Side-chain replacements in a nanobody against a DUF4258 domain-containing protein

The target, a DUF4258 domain-containing protein: MRFTKHAEDKLKLLKEHGFNIPENFVEEVVRSPDFITYEKYGRKAAYRRLDDRLALRVIYEEVGNEIVVVTVMVVRRARYEKNSVR

The starting nanobody, numbered sequentially along its chain: EVQLQASGGGLVQAGGSLRLSCAASRSIFDFLSMGWYRQAPGKQRELVASITDRGGTNYPDSVKGRFAISRDNAENTVYLQMNSLKPEDTAVYYCNTLASGGGLFWGQGTQVTVSS

Every structure and outcome here reflects how a prediction model sees the interface, and none is a laboratory measurement.

The first design puts serine in place of Phe29 and alanine in place of Ser33 in the binder's CDR1, with tyrosine in place of Asn58 in CDR2. The modelled interaction gets much weaker, and the binder cannot be placed reliably. Phe29 has no consistent contact, but Ser33 hydrogen-bonds to target His17 and Asn58 to the backbone of target Glu16. Losing those polar side chains may matter, though the replacements cannot be separated.

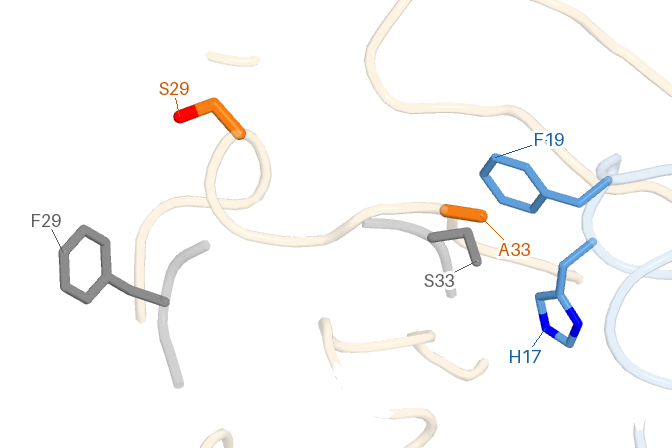
Alanine at binder position 33 and serine at 29, with target His17 and Phe19; in the close-ups, old side chains are gray, new ones orange and target residues blue. These views use one predicted model apiece and draw its polar contacts as dashes; the discussion ignores those that don't recur across predictions.

Glycine in place of Met34 in CDR1, valine in place of Asn58 and lysine in place of Leu104 in CDR3 together give what is expected to be a weaker binder. Position 34 only grazes target His17 either way, and Lys104 lies against target Leu13 as leucine does. Valine cannot make asparagine's hydrogen bond to target Glu16, a possible cost, although the binder's Gly102 gains a backbone bond to target Lys10.

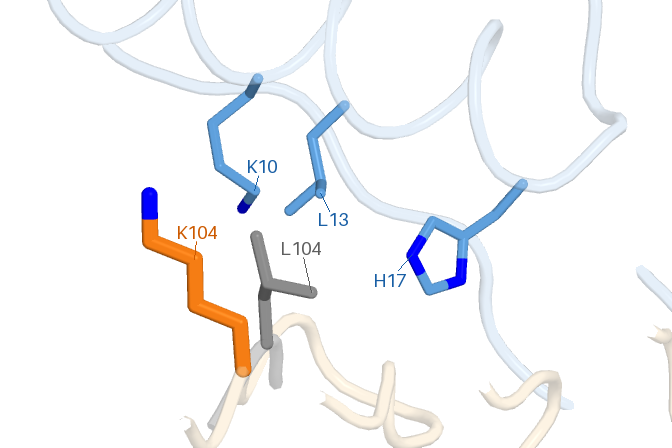
Lysine at binder position 104, with target Lys10, Leu13 and His17.

Asparagine in place of Ser100, in CDR3, is predicted to stabilize the complex. The serine simply rests against Arg76 on a target strand. Asparagine adds hydrogen bonding to that residue, including a backbone-to-backbone link, and reaches target Arg79, while the binder's framework Tyr37 settles against target His17. A closer fit between loop and strand probably explains the gain. This design becomes the baseline.

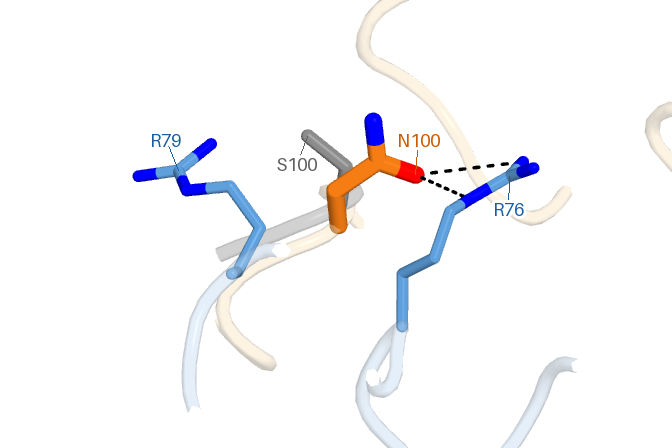
Asparagine at binder position 100, with target Arg76 and Arg79.

The next design has isoleucine in place of Phe31 and threonine in place of Ser33, both in CDR1, and methionine in place of Leu104. It is expected to be a much weaker binder. Locally little is lost: position 31 still brushes target Arg76, Thr33 keeps the bond to target His17, and Met104 touches both Leu13 and His17 of the target. However, the binder's Leu98 comes away from those two residues, and Asn100 loses its backbone-to-backbone link. The changes may unseat CDR3, but none can be singled out.

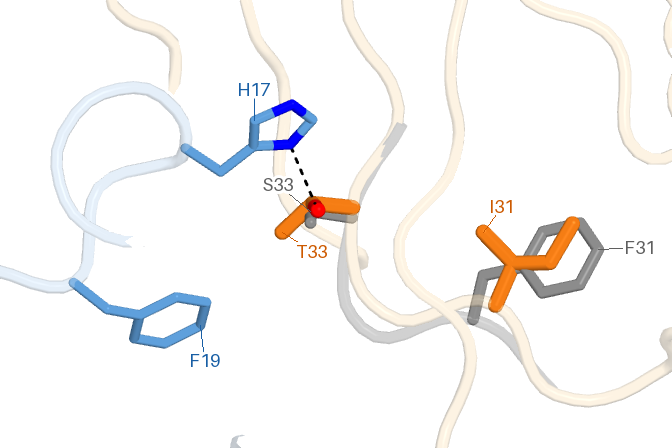
Threonine at binder position 33 and isoleucine at 31, with target His17 and Phe19.

With arginine in place of Ser50, in CDR2, the modelled interaction gets far weaker, and no dependable arrangement emerges. The serine sits against target His17 and hydrogen-bonds to the backbone of target Glu16, at the end of a helix. A positive charge might seem to suit a neighbouring glutamate, but this contact is with the main chain, and there is probably no room for arginine.

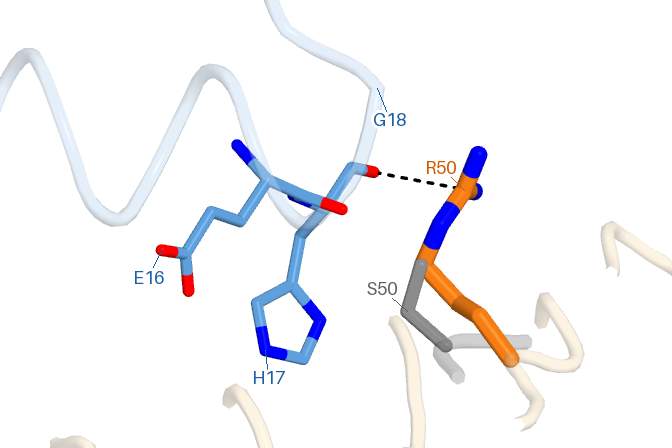
Arginine at binder position 50, with target Glu16, His17 and Gly18.

Glutamine in place of Ser50 is predicted to destabilize the complex severely, again leaving the binder's position uncertain. Glutamine is neutral and can donate hydrogen bonds, so length looks a likelier problem than charge beside the target's helix.

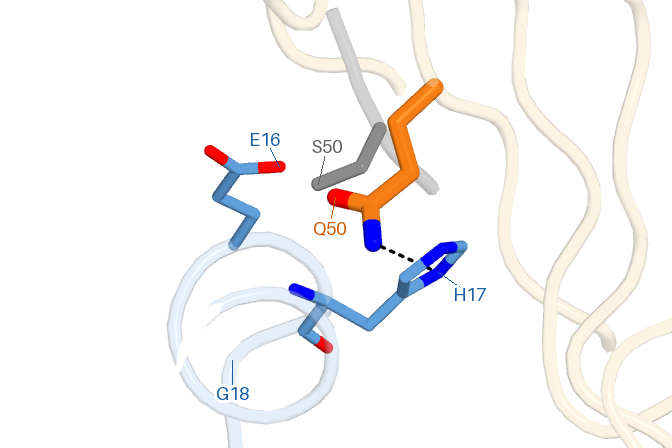
Glutamine at binder position 50, with target Glu16, His17 and Gly18.

Glutamine in place of Gly102, in CDR3, makes the modelled interaction much weaker. The glycine lightly touches target Lys10 and the strand from Met73 to Val75, whereas glutamine finds no lasting partner. The binder also loses the backbone bond from Gly101 to target Tyr80 and the main-chain pairing of Asn100 with target Arg76. The loop may need glycine's small size or its unusual backbone freedom here.

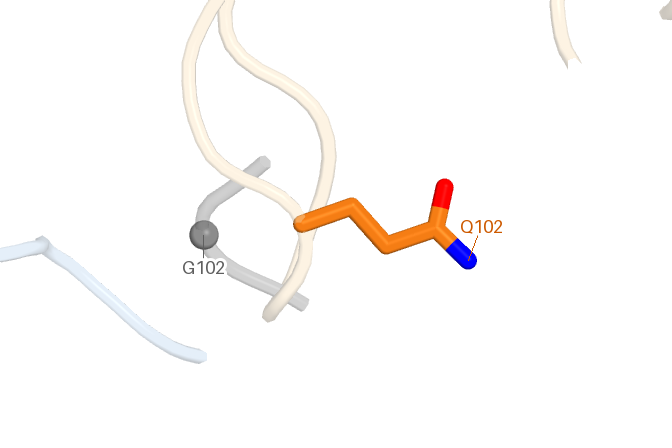
Glutamine at binder position 102, with the old binder laid onto the new pose and no target residue near enough to draw.

Another design combines lysine in place of Arg26 in CDR1, threonine in place of Asp53 in CDR2 and aspartate in place of Asn100. The modelled interaction gets weaker. Position 26 makes no regular contact in either form. Asp100 forms a salt bridge with target Arg79 but lacks the backbone-to-backbone link to Arg76, and Thr53 gives up aspartate's salt bridges to target Arg53 and Arg76. Removing the acid that serves both arginines could outweigh the new pairing, though that is not tested alone.

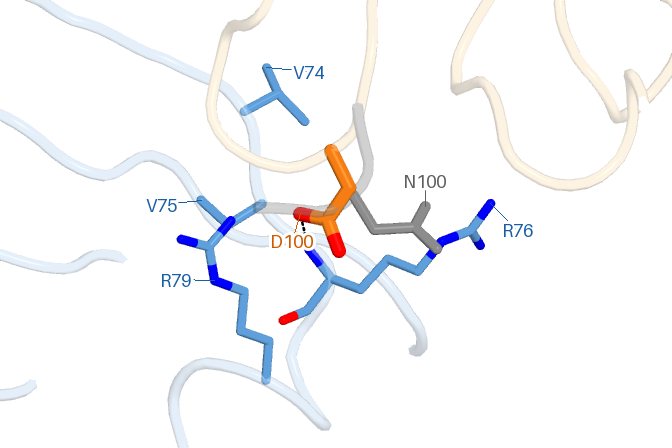
Aspartate at binder position 100, with target Val74, Val75, Arg76 and Arg79.

Lysine in place of Ser50, glutamine in place of Arg54 and aspartate in place of Asn58, all in CDR2, are predicted to destabilize the complex greatly. The model cannot settle on a pose. Glutamine removes a positive charge near target Arg53, but lysine is another long residue at position 50, and aspartate puts an acid near target Glu16 where asparagine can donate a hydrogen bond. Any of these could contribute.

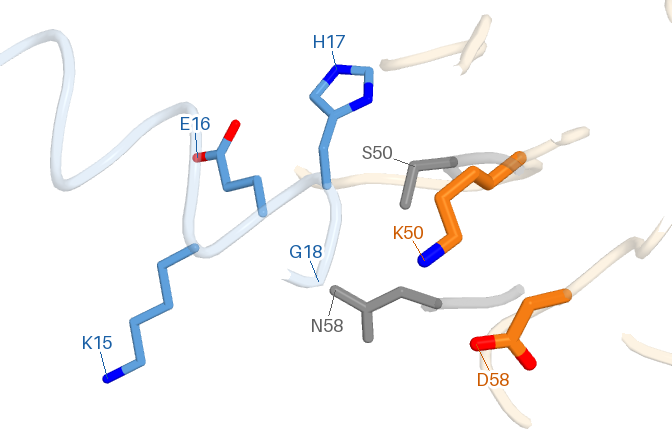
Lysine at binder position 50 and aspartate at 58, with target Lys15, Glu16, His17 and Gly18.

Threonine in place of Asn58, with valine in place of Gly101 and phenylalanine in place of Gly102 in CDR3, yields a much weaker predicted binder with no trustworthy placement. In the baseline, Asn58 bonds to target Glu16, Gly101 bonds to target Tyr80, and Gly102 skims the target strand. Bulk at both glycines could distort the loop, though the shorter threonine may also play a part.

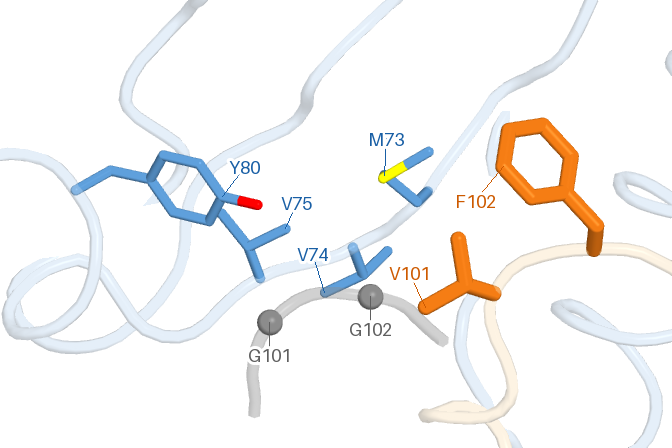
Valine at binder position 101 and phenylalanine at 102, with the variant laid onto the earlier design's pose beside target Met73, Val74, Val75 and Tyr80.

Histidine in place of Asn58, on its own, weakens the modelled interaction sharply. The ring makes only glancing contact with target Glu16, and the hydrogen bond to that backbone is gone. Farther away, binder Tyr37, Gly101 and Trp106 lose their contacts with target His17, Tyr80 and Leu13, respectively. Asparagine's amide appears to help position the whole binder.

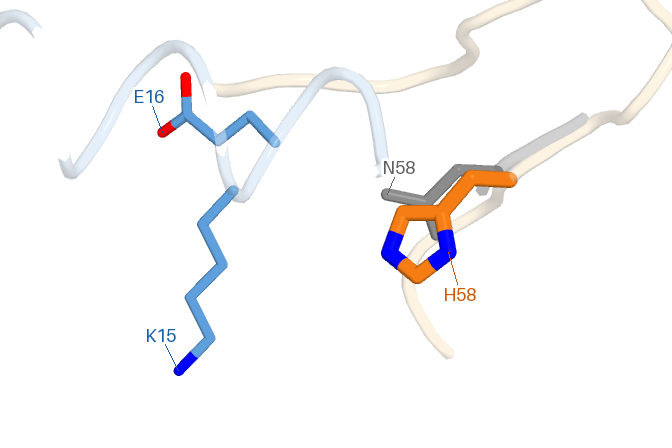
Histidine at binder position 58, with target Lys15 and Glu16.

Aspartate in place of Phe29, in CDR1, is expected to give a stronger binder. Phenylalanine has no stable target contact, and aspartate only just reaches target Arg76, so direct contacts do not explain the gain. Extra negative charge near an arginine-rich surface is one possibility. The replacement joins Asn100 in the baseline.

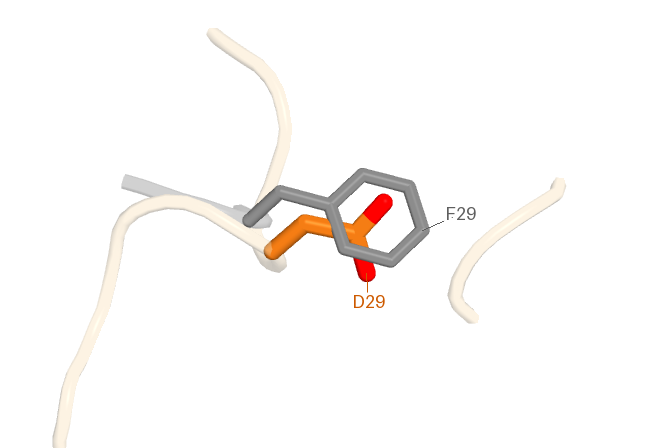
Aspartate at binder position 29, with no target residue close enough to be drawn.

With glutamate in place of Leu104, the modelled interaction gets weaker. Glutamate still lies against target Leu13, but a carboxylate is a poor partner for that hydrocarbon side chain. The binder's Trp106 also leaves target Leu13, its Leu32 leaves target Val75, and Asn100 loses its main-chain pairing, suggesting a less snug fit overall.

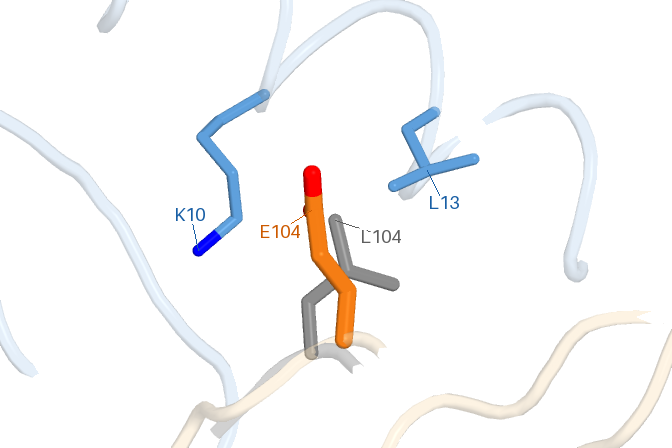
Glutamate at binder position 104, with target Lys10 and Leu13.

Tryptophan in place of Arg54, in CDR2, is predicted to destabilize the complex markedly. The binder's arginine rests against target Arg53 despite their like charges. Tryptophan instead contacts target Phe19, while binder Leu32 loses target Val75 and Gly102 gains a bond to target Lys10. These contacts do not readily explain so large a drop, but an apparent charge conflict is evidently not always worth removing.

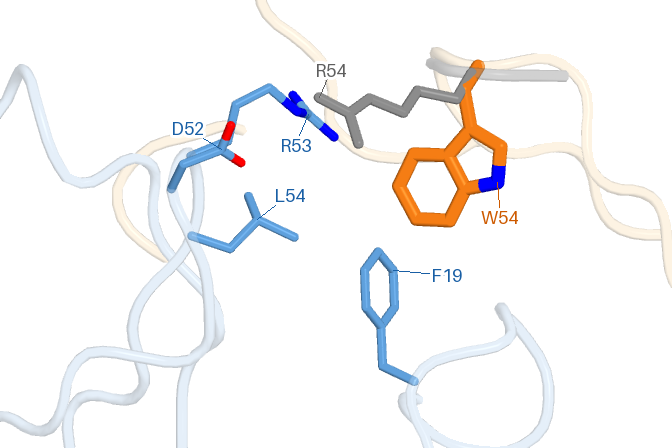
Tryptophan at binder position 54, with target Phe19, Asp52, Arg53 and Leu54.

Serine in place of Gly35, in CDR1, gives what is expected to be a far weaker binder, and its location on the target becomes uncertain. Glycine makes only faint contact with target His17, yet that histidine is surrounded by the binder's Ser33, Tyr37, Ser50, Asn96 and Leu98. Having no side chain at position 35 probably leaves the space the ring needs.

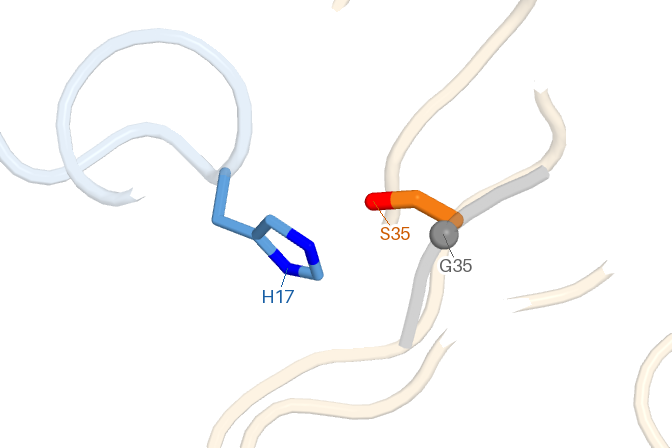
Serine at binder position 35, with target His17.

Lysine in place of Gly35, threonine in place of Ser50 and tyrosine in place of Asn100 together make the modelled interaction much weaker. No convincing complex forms. The first two add bulk around target His17, and the third puts a large ring where asparagine lies along target Arg76. Since even serine is poorly tolerated at position 35, lysine could account for this alone, so little is learned about the other two.

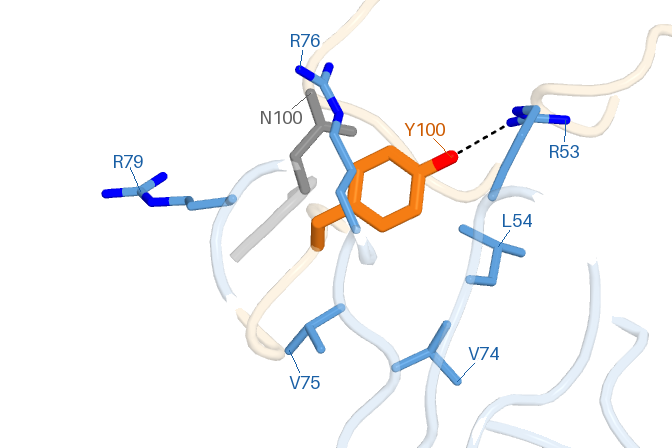
Tyrosine at binder position 100, with target Arg53, Leu54, Val74, Val75, Arg76 and Arg79.

Tyrosine in place of Leu104 is predicted to destabilize the complex substantially. The contact with target Leu13 survives, but binder Leu32 parts from target Val75, Tyr37 from target His17, and Asn100 loses its backbone-to-backbone link. Every replacement tried at 104 still touches target Leu13, so leucine's advantage probably lies in a compact, nonpolar shape that lets its neighbours seat properly.

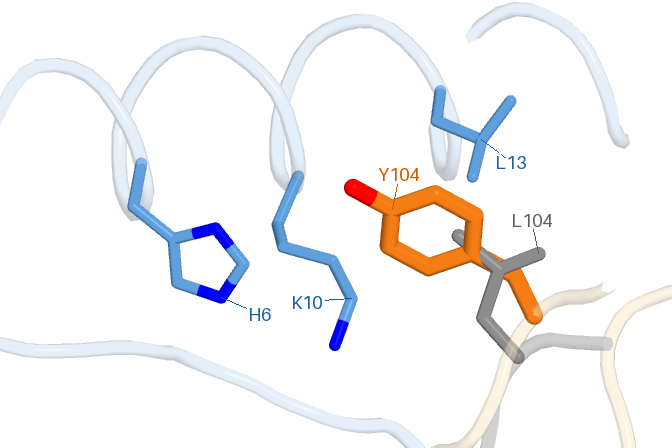
Tyrosine at binder position 104, with target His6, Lys10 and Leu13.

With methionine in place of Phe31 in CDR1, and isoleucine in place of Leu98 and serine in place of Asn100 in CDR3, the modelled interaction gets stronger. Position 31 remains marginal to target Arg76, and isoleucine covers target Leu13, His17 and Phe19 just as leucine does. Serine, the starting residue, now keeps the main-chain pairing with target Arg76 and hydrogen-bonds to target Arg79. That pairing therefore does not require asparagine and may depend on the surrounding residues. The credit cannot be divided, and all three replacements are kept.

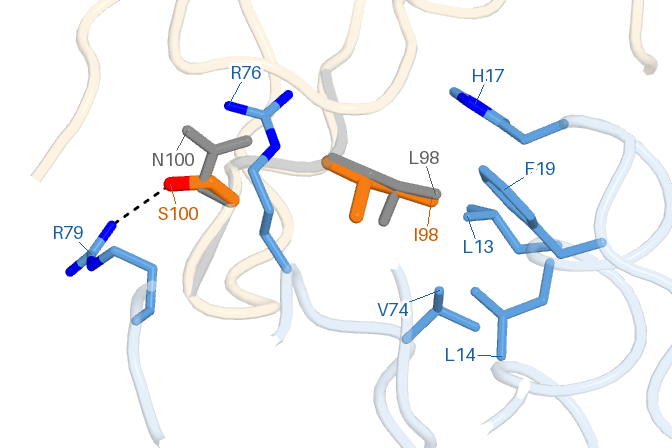
Isoleucine at binder position 98 and serine at 100, with target Leu13, Leu14, His17, Phe19, Val74, Arg76 and Arg79.

This last design is the best of the run. It differs from the start by Asp29, Met31 and Ile98, has a confidently modelled interface, and is expected to be a much stronger binder.

Its sequence: EVQLQASGGGLVQAGGSLRLSCAASRSIDDMLSMGWYRQAPGKQRELVASITDRGGTNYPDSVKGRFAISRDNAENTVYLQMNSLKPEDTAVYYCNTIASGGGLFWGQGTQVTVSS

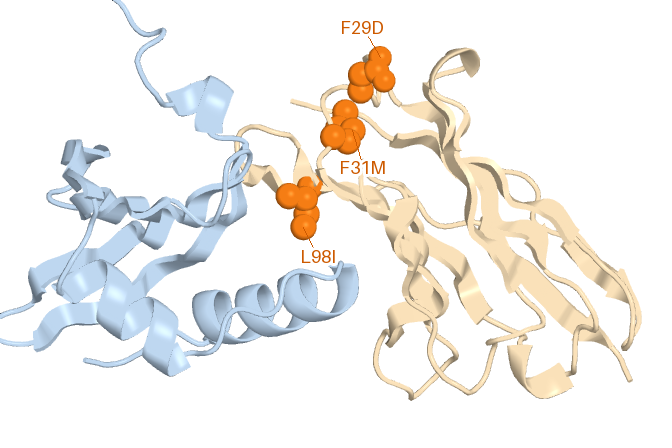
The whole final complex, with the target pale blue, the binder pale orange and the side chains that differ from the start as orange spheres.

The predictions favor a binder that closely encloses the target's Glu16 and His17. That means Ser33 and Asn96 bonding to the histidine, Tyr37 bonding to the glutamate, Ser50 and Asn58 bonding to its backbone, and glycine leaving room at 35. They favor aliphatic side chains at binder positions 98 and 104 over the nonpolar patch around target Leu13, with Leu32 against the target strand. Toward the target's Arg53, Arg76 and Arg79, the preferred design presents aspartates at 30 and 53, with another nearby at 29. It has a small, neutral polar residue at 100 whose backbone pairs with target Arg76, followed by glycines at 101 and 102. The predictions argue against long side chains at binder position 50, added bulk at 35 or 102, losing the amide at 58, tryptophan at 54, and charged or aromatic residues at 104.